# An antibody against an AsnC-family regulator

The starting design is an antibody Fv that sits across a helix and a neighbouring strand of an AsnC-family transcriptional regulator from Bacillota.

Target: MDHIDKEIIKILEQNGRVSHEEIAKRLHLSRPAIHKRIENLEQEGIITGYKALIDWRKVTPCIRCLIFLKINGSYFAKIAEEIAGLDMDGVVVEECHRLAGEWCVLLKTRISSPEDTTKILDRVWKFDGIIETSTTFVIDTVL

Starting design: VH: QVQLVQSGAEVKKPGSSVKVSCKASGGLLGKHGISWVRQAPGQGLEWMGGITALLGEINYAQKFQGRVTITADESSAYMELSSLRSEDTAVYYCATGRSGRAYGPLYYWGQGTLVTVSS VL: DIQMTQSPSTLSASVGDRVTITCRASQNIKKLVAWYQQKPGKAPNLLIYKAYLQLTGVPSRFSGSGSGTEFTLTISSLQPDDLATYYCQQFYELPTFGQGTKVEVK

Modelled complex:
């Protein structure tokens, strides 16, 4: 991966809908050259996909909720599998991260109402290896 | 550390109502559910009902359904028991969980409120 | 409605004895049981949750075990300060308590 590929990544990181022609213009390269580079970045798994950034509050009433898990580390794979298999009305797990330190897992969730926090927490506490949870709500997002 | 402070002891006549309050120090009530547990003299612990975190779901034990009303605001929870009988003489505790779970484990307990029902 | 049945109802033991209290659930509750200690005239205190997790500050002589329908609280070496009534509580659904076990120290 060279300097041109890194510049393409920076441009796409800011705007995933920018045309290959516009990228080519900015970087002083031909459109076919940019197309080939982007195709290679996708094939190599450096660009893993594209998706919309959505303000879900404008789509439907919802609350963003961060749930930290303290776990027995030997259970992580089982807990991750349980989280991946969650299917609950009113709760979407948007991200699940393994963390260093006292809190071992972070769930970033979108919840239809505060009561749905109870639904996900009740299910999580039934997993083997859960020691404790800590829940907080996102009140504002500035980036 | 959460401290739960309850209202004082009360003496009530049969057929009346009692409302016991529970205030959380440090303003943590909104993060945790509140349970109400009673204990008649010489008897065991009996869960009456509770409210989940953040103005959530209210649930009652079947035994008390229809006689107990649980409410809460940001700092305090309230339990009202109506149609009092002598068997309702008990110490009434509020207790809270941690981490958003309402009904257990119960990490912090109030000091208890003695309610005496006598004719 | 999940019933929790404790045994024994009362026990008397000497300082240093190993004490075991059992609690049986009327259905599988996985490990979702808590144990409380209540000293005379005081509110209960949480000792053990999720069958075996010891709350911070609880003496190491207290331990819990079990899964499914049968659970135990063990005091490895009874101390005079352990005079109390002990309760199990399920939190698999709406909570219920066992009837309690009164521990007397000889």
């Amino acid at each position: 991966m060279d300097h041109i590929d890194k510049e393409i990544i920076k441009i796409l990181e800011q705007n995933g809908r920018v045309s290959h022609e516009e990228i080519a213009k900015r970087l002083h390269l031909s459109r076919p050259a940019i197309h080939k580079r982007i195709e290679n970045l996708e094939q190599e798994g450096i660009i893993t996909g594209y998706k919309a950034l959505i303000d879900w509050r404008k789509v439907t009433p919802c609350i963003r909720c961060l749930i930290f898990l303290k776990i027995n580390g030997s259970y992580f794979a089982k807990i991750a599998e349980e989280i991946a298999g969650l299917d609950m009305d009113g709760v979407v797990v948007e991200e699940c991260h393994r963390l260093a330190g006292e809190w071992c897992v972070l769930l970033k969730t979108r919840i239809s109402s505060p009561e749905d926090t109870t639904k996900i927490l009740d299910r999580v506490w039934k997993f083997d290896g859960i020691i404790e949870t800590s829940t907080t709500f996102v009140i504002d997002t500035v980036l | 550390q959460v401290q739960l402070v309850q209202s004082g002891a009360e003496v009530k006549k049969p057929g009346s109502s009692v409302k016991v309050s529970c205030k959380a120090s440090g303003g943590l009530l909104g993060k945790h559910g509140i349970s109400w547990v009673r204990q008649a003299p010489g008897q065991g612990l009996e869960w009456m009902g509770g409210i989940t975190a953040l103005l959530g779901e209210i649930n009652y034990a079947q035994k008390f359904q229809g006689r107990v009303t649980i409410t809460a605001d940001e700092s305090s929870a309230y339990m009202e028991l109506s149609s009092l009988r002598s068997e309702d003489t008990a110490v009434y505790y509020c207790a809270t969980g941690r981490s958003g779970r309402a009904y257990g484990p119960l990490y912090y307990w109030g000091q208890g409120t003695l309610v005496t029902v006598s004719s | 409605d999940i019933q929790m049945t404790q045994s024994p109802s009362t026990l008397s033991a000497s300082v240093g004895d190993r004490v075991t209290i059992t609690c049986r659930a009327s259905q599988n509750i996985k490990k979702l049981v808590a144990w409380y200690q209540q000293k005379p005239g005081k509110a209960p205190n949480l000792l053990i949750y999720k069958a075996y997790l010891q709350l911070t500050g609880v003496p190491s002589r207290f331990s819990g075990s079990g899964s499914g329908t049968e659970f135990t609280l063990t005091i490895s070496s009874l101390q005079p300060d352990d005079l109390a009534t002990y309760y199990c509580q399920q939190f698999y659904e709406l909570p219920t308590f066992g009837q309690g076990t009164k521990v007397e120290v000889k």

Numbering runs sequentially along each chain. The heavy-chain CDR-H3 loop reaches target Asp122, Trp125 and Glu132 to Ser134, while the light chain lies against target Trp125, Lys126 and Ile131. Every structure and binding outcome here is computed, not measured. Each variant is built on the reference, the best design so far, and compared with it.

## The helix face and the strand beside it

Heavy-chain Arg101 forms a salt bridge with target Asp122 and rests on Trp125. Heavy-chain Thr52 grazes target Thr118, and light-chain Leu53 contacts target Ile131. What follows from heavy-chain Thr52→Val and Arg101→Tyr with light-chain Leu53→Val?

Result: Predicted affinity is much lower. No reliable pose emerges, so contacts cannot explain the drop.

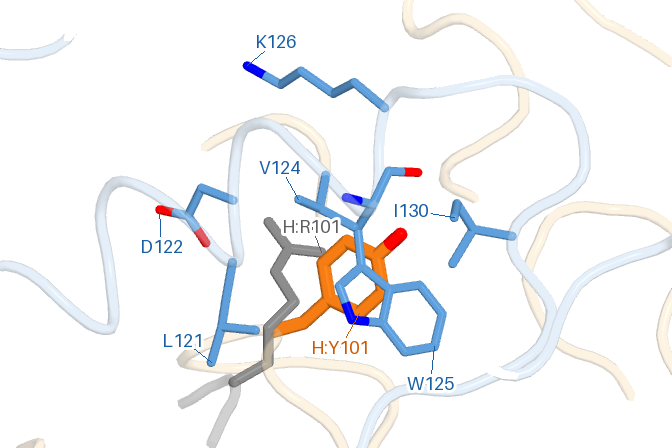
Heavy-chain Arg101→Tyr, overlaid on the earlier pose near target Asp122 and Trp125, with the old side chain gray, the new one orange and target residues blue. In every panel, a dashed line is a polar contact in that particular model; a bond that most other predictions lack is treated as absent in the text.

Heavy-chain Gly56 and Gly100 brush target Glu115 and Leu121 respectively, while heavy-chain Leu55 and light-chain Lys31 have no stable partner. What about heavy-chain Leu55→Phe, Gly56→Arg and Gly100→Asp with light-chain Lys31→Arg?

Result: Predicted affinity increases, and this variant becomes the reference. Phe55 settles against target Pro114, Thr117 and Phe137. Asp100 hydrogen-bonds to target Thr133 and Thr135, whose hydroxyls suit a carboxylate. Arg31 pairs with target Asp128, and Arg56 finds no partner. Together, the gains apparently outweigh a lost salt bridge between heavy-chain Arg98 and target Glu132.

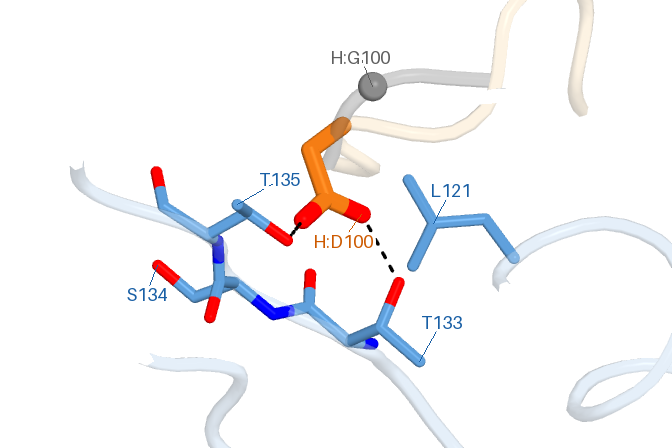
Heavy-chain Gly100→Asp beside target Leu121, Thr133, Ser134 and Thr135.

Heavy-chain Tyr107 hydrogen-bonds to target Glu132, and light-chain Leu53 still contacts target Ile131. What happens when both shrink, through Tyr107→Ala and Leu53→Val?

Result: Predicted affinity is higher, and both edits are kept. Ala107 loses contact and Val53 only skims target Ile131. The old contacts seem dispensable, but their loss does not explain the gain.

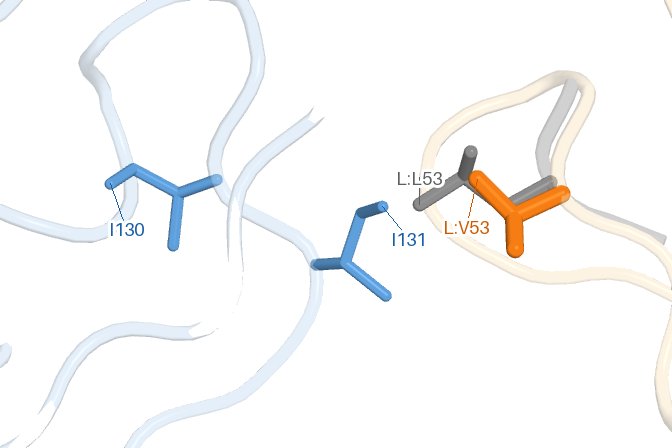
Light-chain Leu53→Val next to target Ile130 and Ile131.

## CDR-H2 and the centre of the interface

Heavy-chain Phe55 now lies against target Ile63, Pro114 and Thr117, and light-chain Arg31 pairs with target Asp128. How do Phe55→Tyr and Arg31→Lys compare?

Result: Predicted affinity is essentially unchanged, so the reference stays. Tyr55 contacts target Pro114 and Glu115 and hydrogen-bonds to Thr118, while Lys31 loses the salt bridge. Gains and losses may cancel.

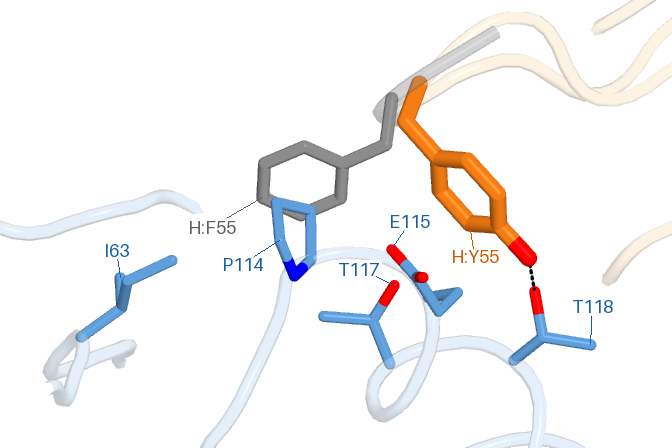
Heavy-chain Phe55→Tyr among target Ile63, Pro114, Glu115, Thr117 and Thr118.

Heavy-chain Glu57 hydrogen-bonds to target Thr118 but sits near the like-charged Glu115. Heavy-chain Leu54 contacts target Thr135, while heavy-chain Thr52 and Arg101 keep their original partners. What do Thr52→Val, Leu54→Met, Glu57→Ser and Arg101→Tyr do together?

Result: Predicted affinity increases, giving a new reference. Tyr101 lies across target Leu121, Asp122 and Trp125, with a hydrogen bond to Asp122. Met54 reaches target Thr136 and Phe137, Val52 has no stable contact, and Ser57 probably relieves charge repulsion. All the edits of the first variant are now in the reference, so their effect appears to depend on their surroundings.

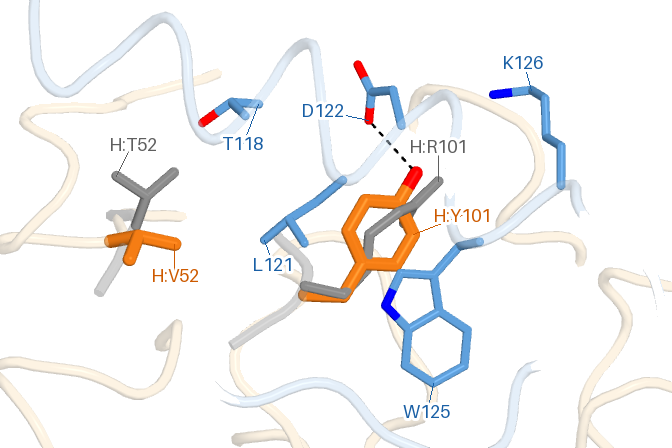
Heavy-chain Arg101→Tyr and Thr52→Val near target Thr118, Leu121, Asp122 and Trp125.

Besides that Tyr101 bond, this reference has heavy-chain Arg98 paired again with target Glu132, heavy-chain Tyr103 grazing target Asp122, and light-chain Tyr49 bonded to the backbone of target Ile131. What comes of heavy-chain Arg98→Asn, Tyr101→Phe and Tyr103→Asp with light-chain Tyr49→Phe?

Result: Predicted affinity decreases, and the edits are dropped. Both phenylalanines keep their packing but lack a hydroxyl for hydrogen bonding. Asn98 loses the salt bridge, and Asp103 puts negative charge beside target Asp122. Any of these could contribute.

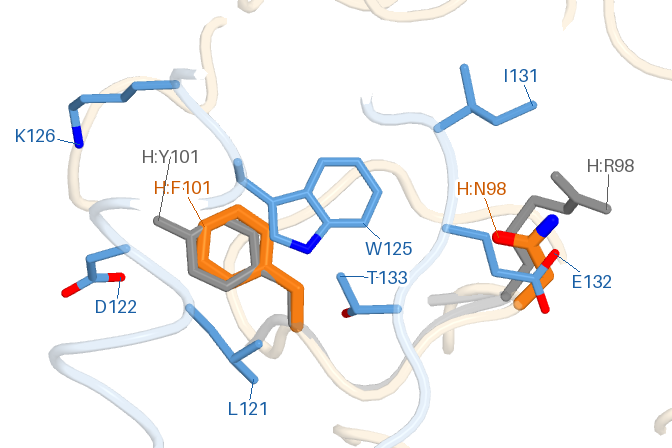
Heavy-chain Tyr101→Phe and Arg98→Asn with target Asp122, Trp125 and Glu132.

## In and around CDR-H3

Heavy-chain His32, Gly97 and Ala102 have no lasting contact with the target. Do His32→Leu, Gly97→Ser and Ala102→Ile matter?

Result: Predicted affinity is higher, and this variant takes over as the reference. Only Ile102 reaches the target, just brushing Thr118. Heavy-chain Asp100 gains a backbone-to-backbone hydrogen bond with target Thr133, while heavy-chain Ser99 loses a bond to that residue. The edits may act indirectly by shaping the loop.

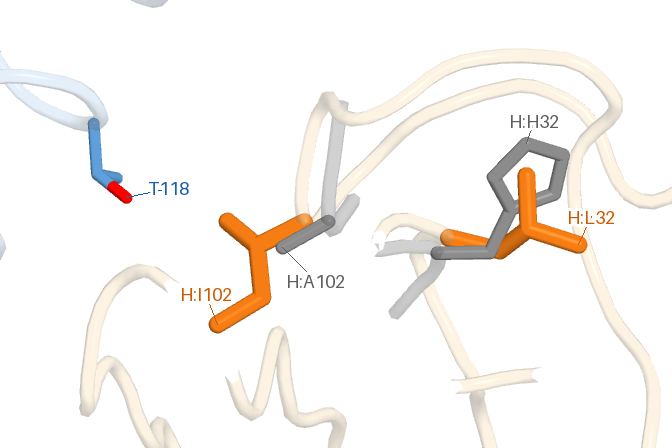
Heavy-chain Ala102→Ile and His32→Leu, with target Thr118.

Heavy-chain Phe55 now nestles among target Thr117, Leu121, Thr135 and Phe137. Heavy-chain Ser99 and Asp100 bond to the target strand, and light-chain Leu32 contacts target Trp125 and Lys126. What about heavy-chain Phe55→Tyr, Ser99→Ala and Asp100→Tyr with light-chain Leu32→Phe?

Result: Predicted affinity decreases sharply, leaving the reference in place. No dependable pose is found. Tyr55 was tolerated earlier, so suspicion falls more on the other edits, especially a bulky ring replacing Asp100.

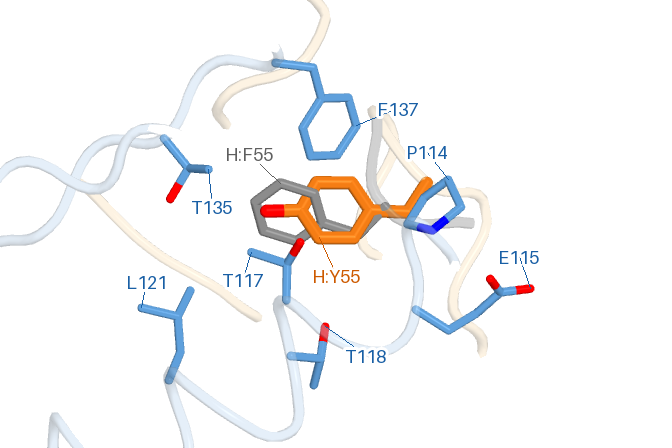
Heavy-chain Phe55→Tyr, overlaid on the earlier pose near target Thr117, Leu121, Thr135 and Phe137.

Heavy-chain Phe55 occupies that same patch, and heavy-chain Tyr101 spans target Leu121, Asp122 and Trp125. What if both rings give way, through Phe55→Met and Tyr101→Leu?

Result: Predicted affinity is lower, so neither edit is kept. Met55 misses target Phe137, and Leu101 loses target Asp122. Hydrophobicity alone seems insufficient for this pair of positions.

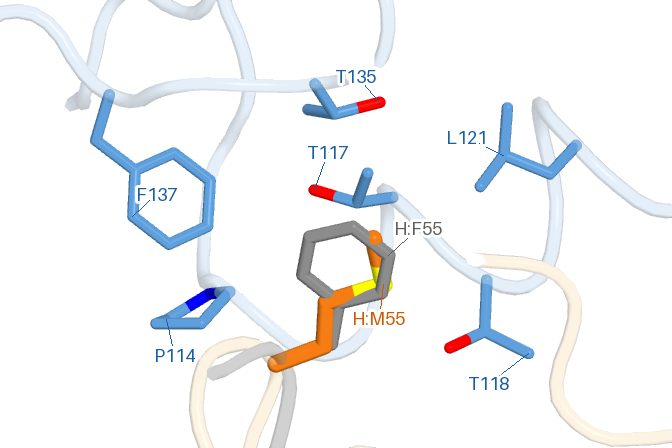
Heavy-chain Phe55→Met near target Thr117, Leu121, Thr135 and Phe137.

Heavy-chain Asp100 bonds to target Thr133 and Thr135. Heavy-chain Ile102 and Tyr103 skim target Thr118 and Asp122, and light-chain Tyr92 contacts target Lys126. How do Asp100→Glu, Ile102→Val, Tyr103→Arg and Tyr92→Val fare?

Result: Predicted affinity decreases, and the reference holds. Arg103 gains a salt bridge to target Asp122, and Val102 still grazes target Thr118. Glu100 keeps its side-chain bonds, but the backbone-to-backbone bond with target Thr133 disappears, as does the backbone bond from position 92 to target Lys126. The longer acid may displace the loop.

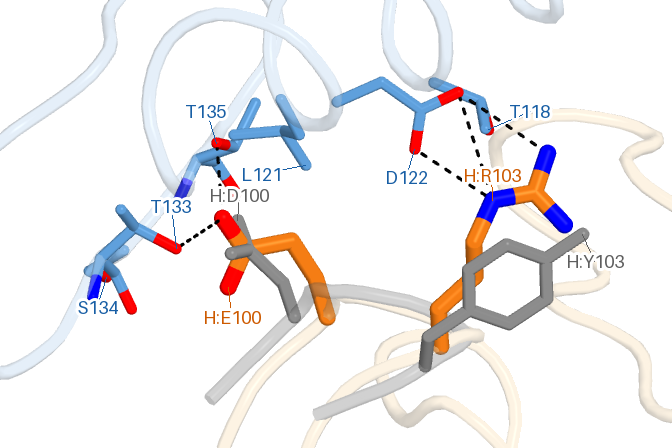
Heavy-chain Asp100→Glu and Tyr103→Arg beside target Asp122, Thr133 and Thr135.

Heavy-chain Ser57 now hydrogen-bonds to target Thr118, while heavy-chain Phe55, Asp100 and Tyr101 hold the contacts just described. What follows from Phe55→Leu, Ser57→Arg, Asp100→Tyr and Tyr101→Val?

Result: Predicted affinity is far lower, and the variant is discarded. Its pose is too uncertain to read. Both variants with Tyr100 behave this way, which hints at a poor fit without isolating that edit.

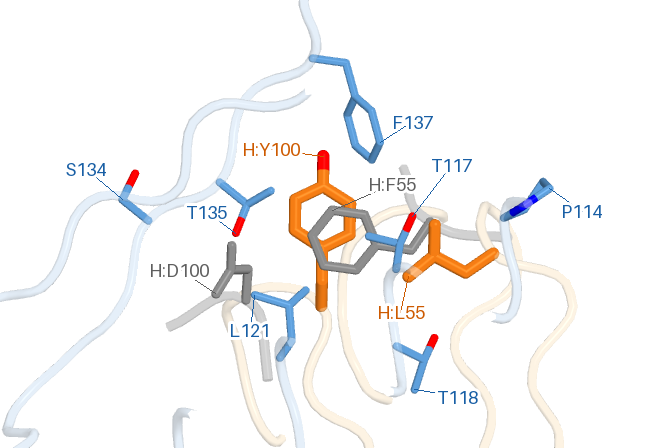
Heavy-chain Phe55→Leu and Asp100→Tyr with target Thr117, Leu121, Thr135 and Phe137.

## Both chains around target Trp125

Heavy-chain Tyr101 and light-chain Leu32 both touch target Trp125, with Tyr101 also bonded to target Asp122. What do Tyr101→Ile and Leu32→His do?

Result: There is a large decrease in predicted affinity, so the reference remains. Ile101 loses target Asp122. His32 bonds to the backbone of target Trp125, but light-chain Lys50 loses its own bond there, and heavy-chain Asp100 loses its backbone pairing with target Thr133. The new bond may simply replace an old one.

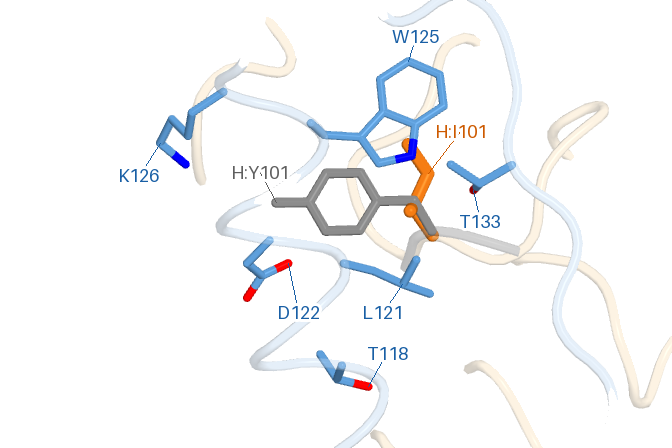
Heavy-chain Tyr101→Ile near target Leu121, Asp122 and Trp125.

Heavy-chain Arg98 now only grazes target Glu132, and light-chain Tyr52 brushes target Asn72 and Tyr75. With heavy-chain Phe55 and Tyr101 seated as before, what comes of heavy-chain Phe55→Arg, Arg98→Leu and Tyr101→Phe plus light-chain Tyr52→Leu?

Result: Predicted affinity is lower, and nothing is carried forward. Arg55 keeps the packing partners and bonds to target Thr117, but brings charge into a largely nonpolar patch. Phe101 again lacks the bond to target Asp122, and both leucines make only glancing contact. The charge and the missing hydroxyl are plausible costs.

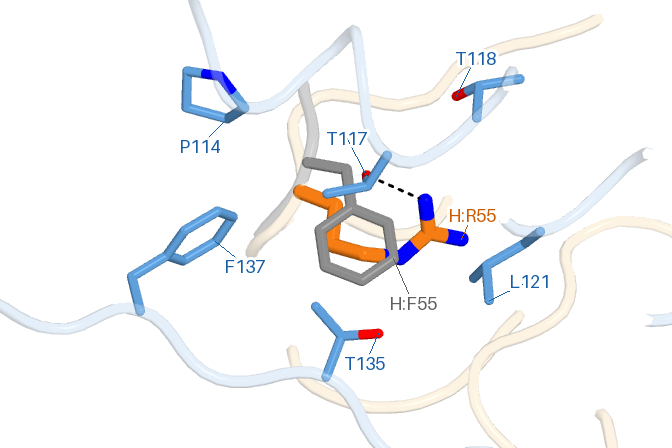
Heavy-chain Phe55→Arg among target Thr117, Leu121, Thr135 and Phe137.

Heavy-chain Pro105 and light-chain Leu32 rest on target Trp125. Heavy-chain Tyr103 skims target Asp122, and light-chain Lys30 skims target Lys126. What about heavy-chain Tyr103→Asn and Pro105→Leu with light-chain Lys30→Arg and Leu32→Phe?

Result: Predicted affinity decreases steeply, and the reference stands. Arg30 gains a salt bridge to target Asp128 and Phe32 keeps its packing, but Asn103 and Leu105 lose contact. Bonds to the backbones of target Ile131 and Thr133 also vanish. Removing the rigid proline may unsettle CDR-H3.

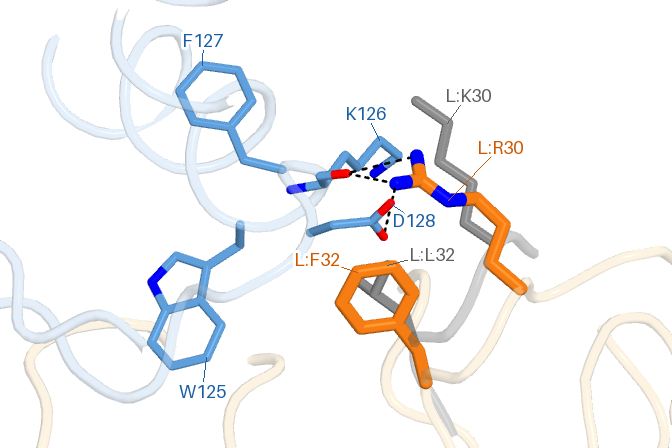
Light-chain Leu32→Phe and Lys30→Arg beside target Trp125, Lys126 and Asp128.

## What the target wants

The best design is the reference established by heavy-chain His32→Leu, Gly97→Ser and Ala102→Ile. It has a confidently modelled interface and much higher predicted affinity than the start.

Final design: VH: QVQLVQSGAEVKKPGSSVKVSCKASGGLLGKLGISWVRQAPGQGLEWMGGIVAMFRSINYAQKFQGRVTITADESSAYMELSSLRSEDTAVYYCATSRSDYIYGPLAYWGQGTLVTVSS VL: DIQMTQSPSTLSASVGDRVTITCRASQNIKRLVAWYQQKPGKAPNLLIYKAYVQLTGVPSRFSGSGSGTEFTLTISSLQPDDLATYYCQQFYELPTFGQGTKVEVK

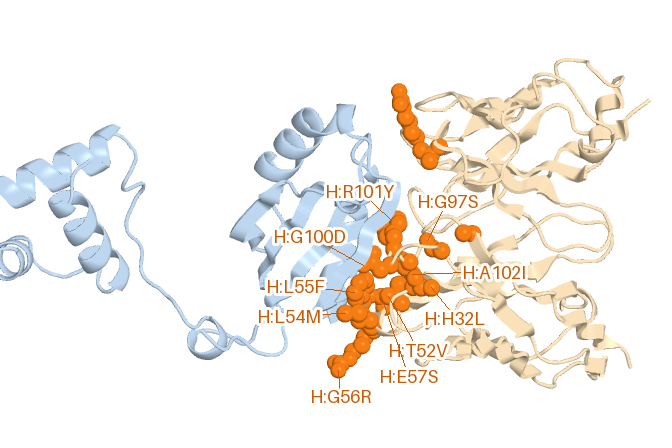
The whole final complex, with the target pale blue, the binder pale orange and side chains that differ from the start as orange spheres.

Because the edits came in groups, individual preferences remain inferences. On the heavy chain, the predictions favor a short acid at 100 for target Thr133 and Thr135, beside Ser99. They favor tyrosine at 101, which combines packing on target Leu121 and Trp125 with a bond to Asp122. An aromatic ring suits position 55, near target Phe137, with Met54 alongside and a small, neutral residue at 57.

Around target Trp125 and Lys126, they favor keeping heavy-chain Pro105 and light-chain Leu32, Phe91 and Tyr92, with light-chain Tyr49 and Lys50 bonding to the target backbone. They disfavor bulk at heavy-chain 100, acids near target Glu115 or Asp122, and new peripheral salt bridges that come at the expense of backbone hydrogen bonds.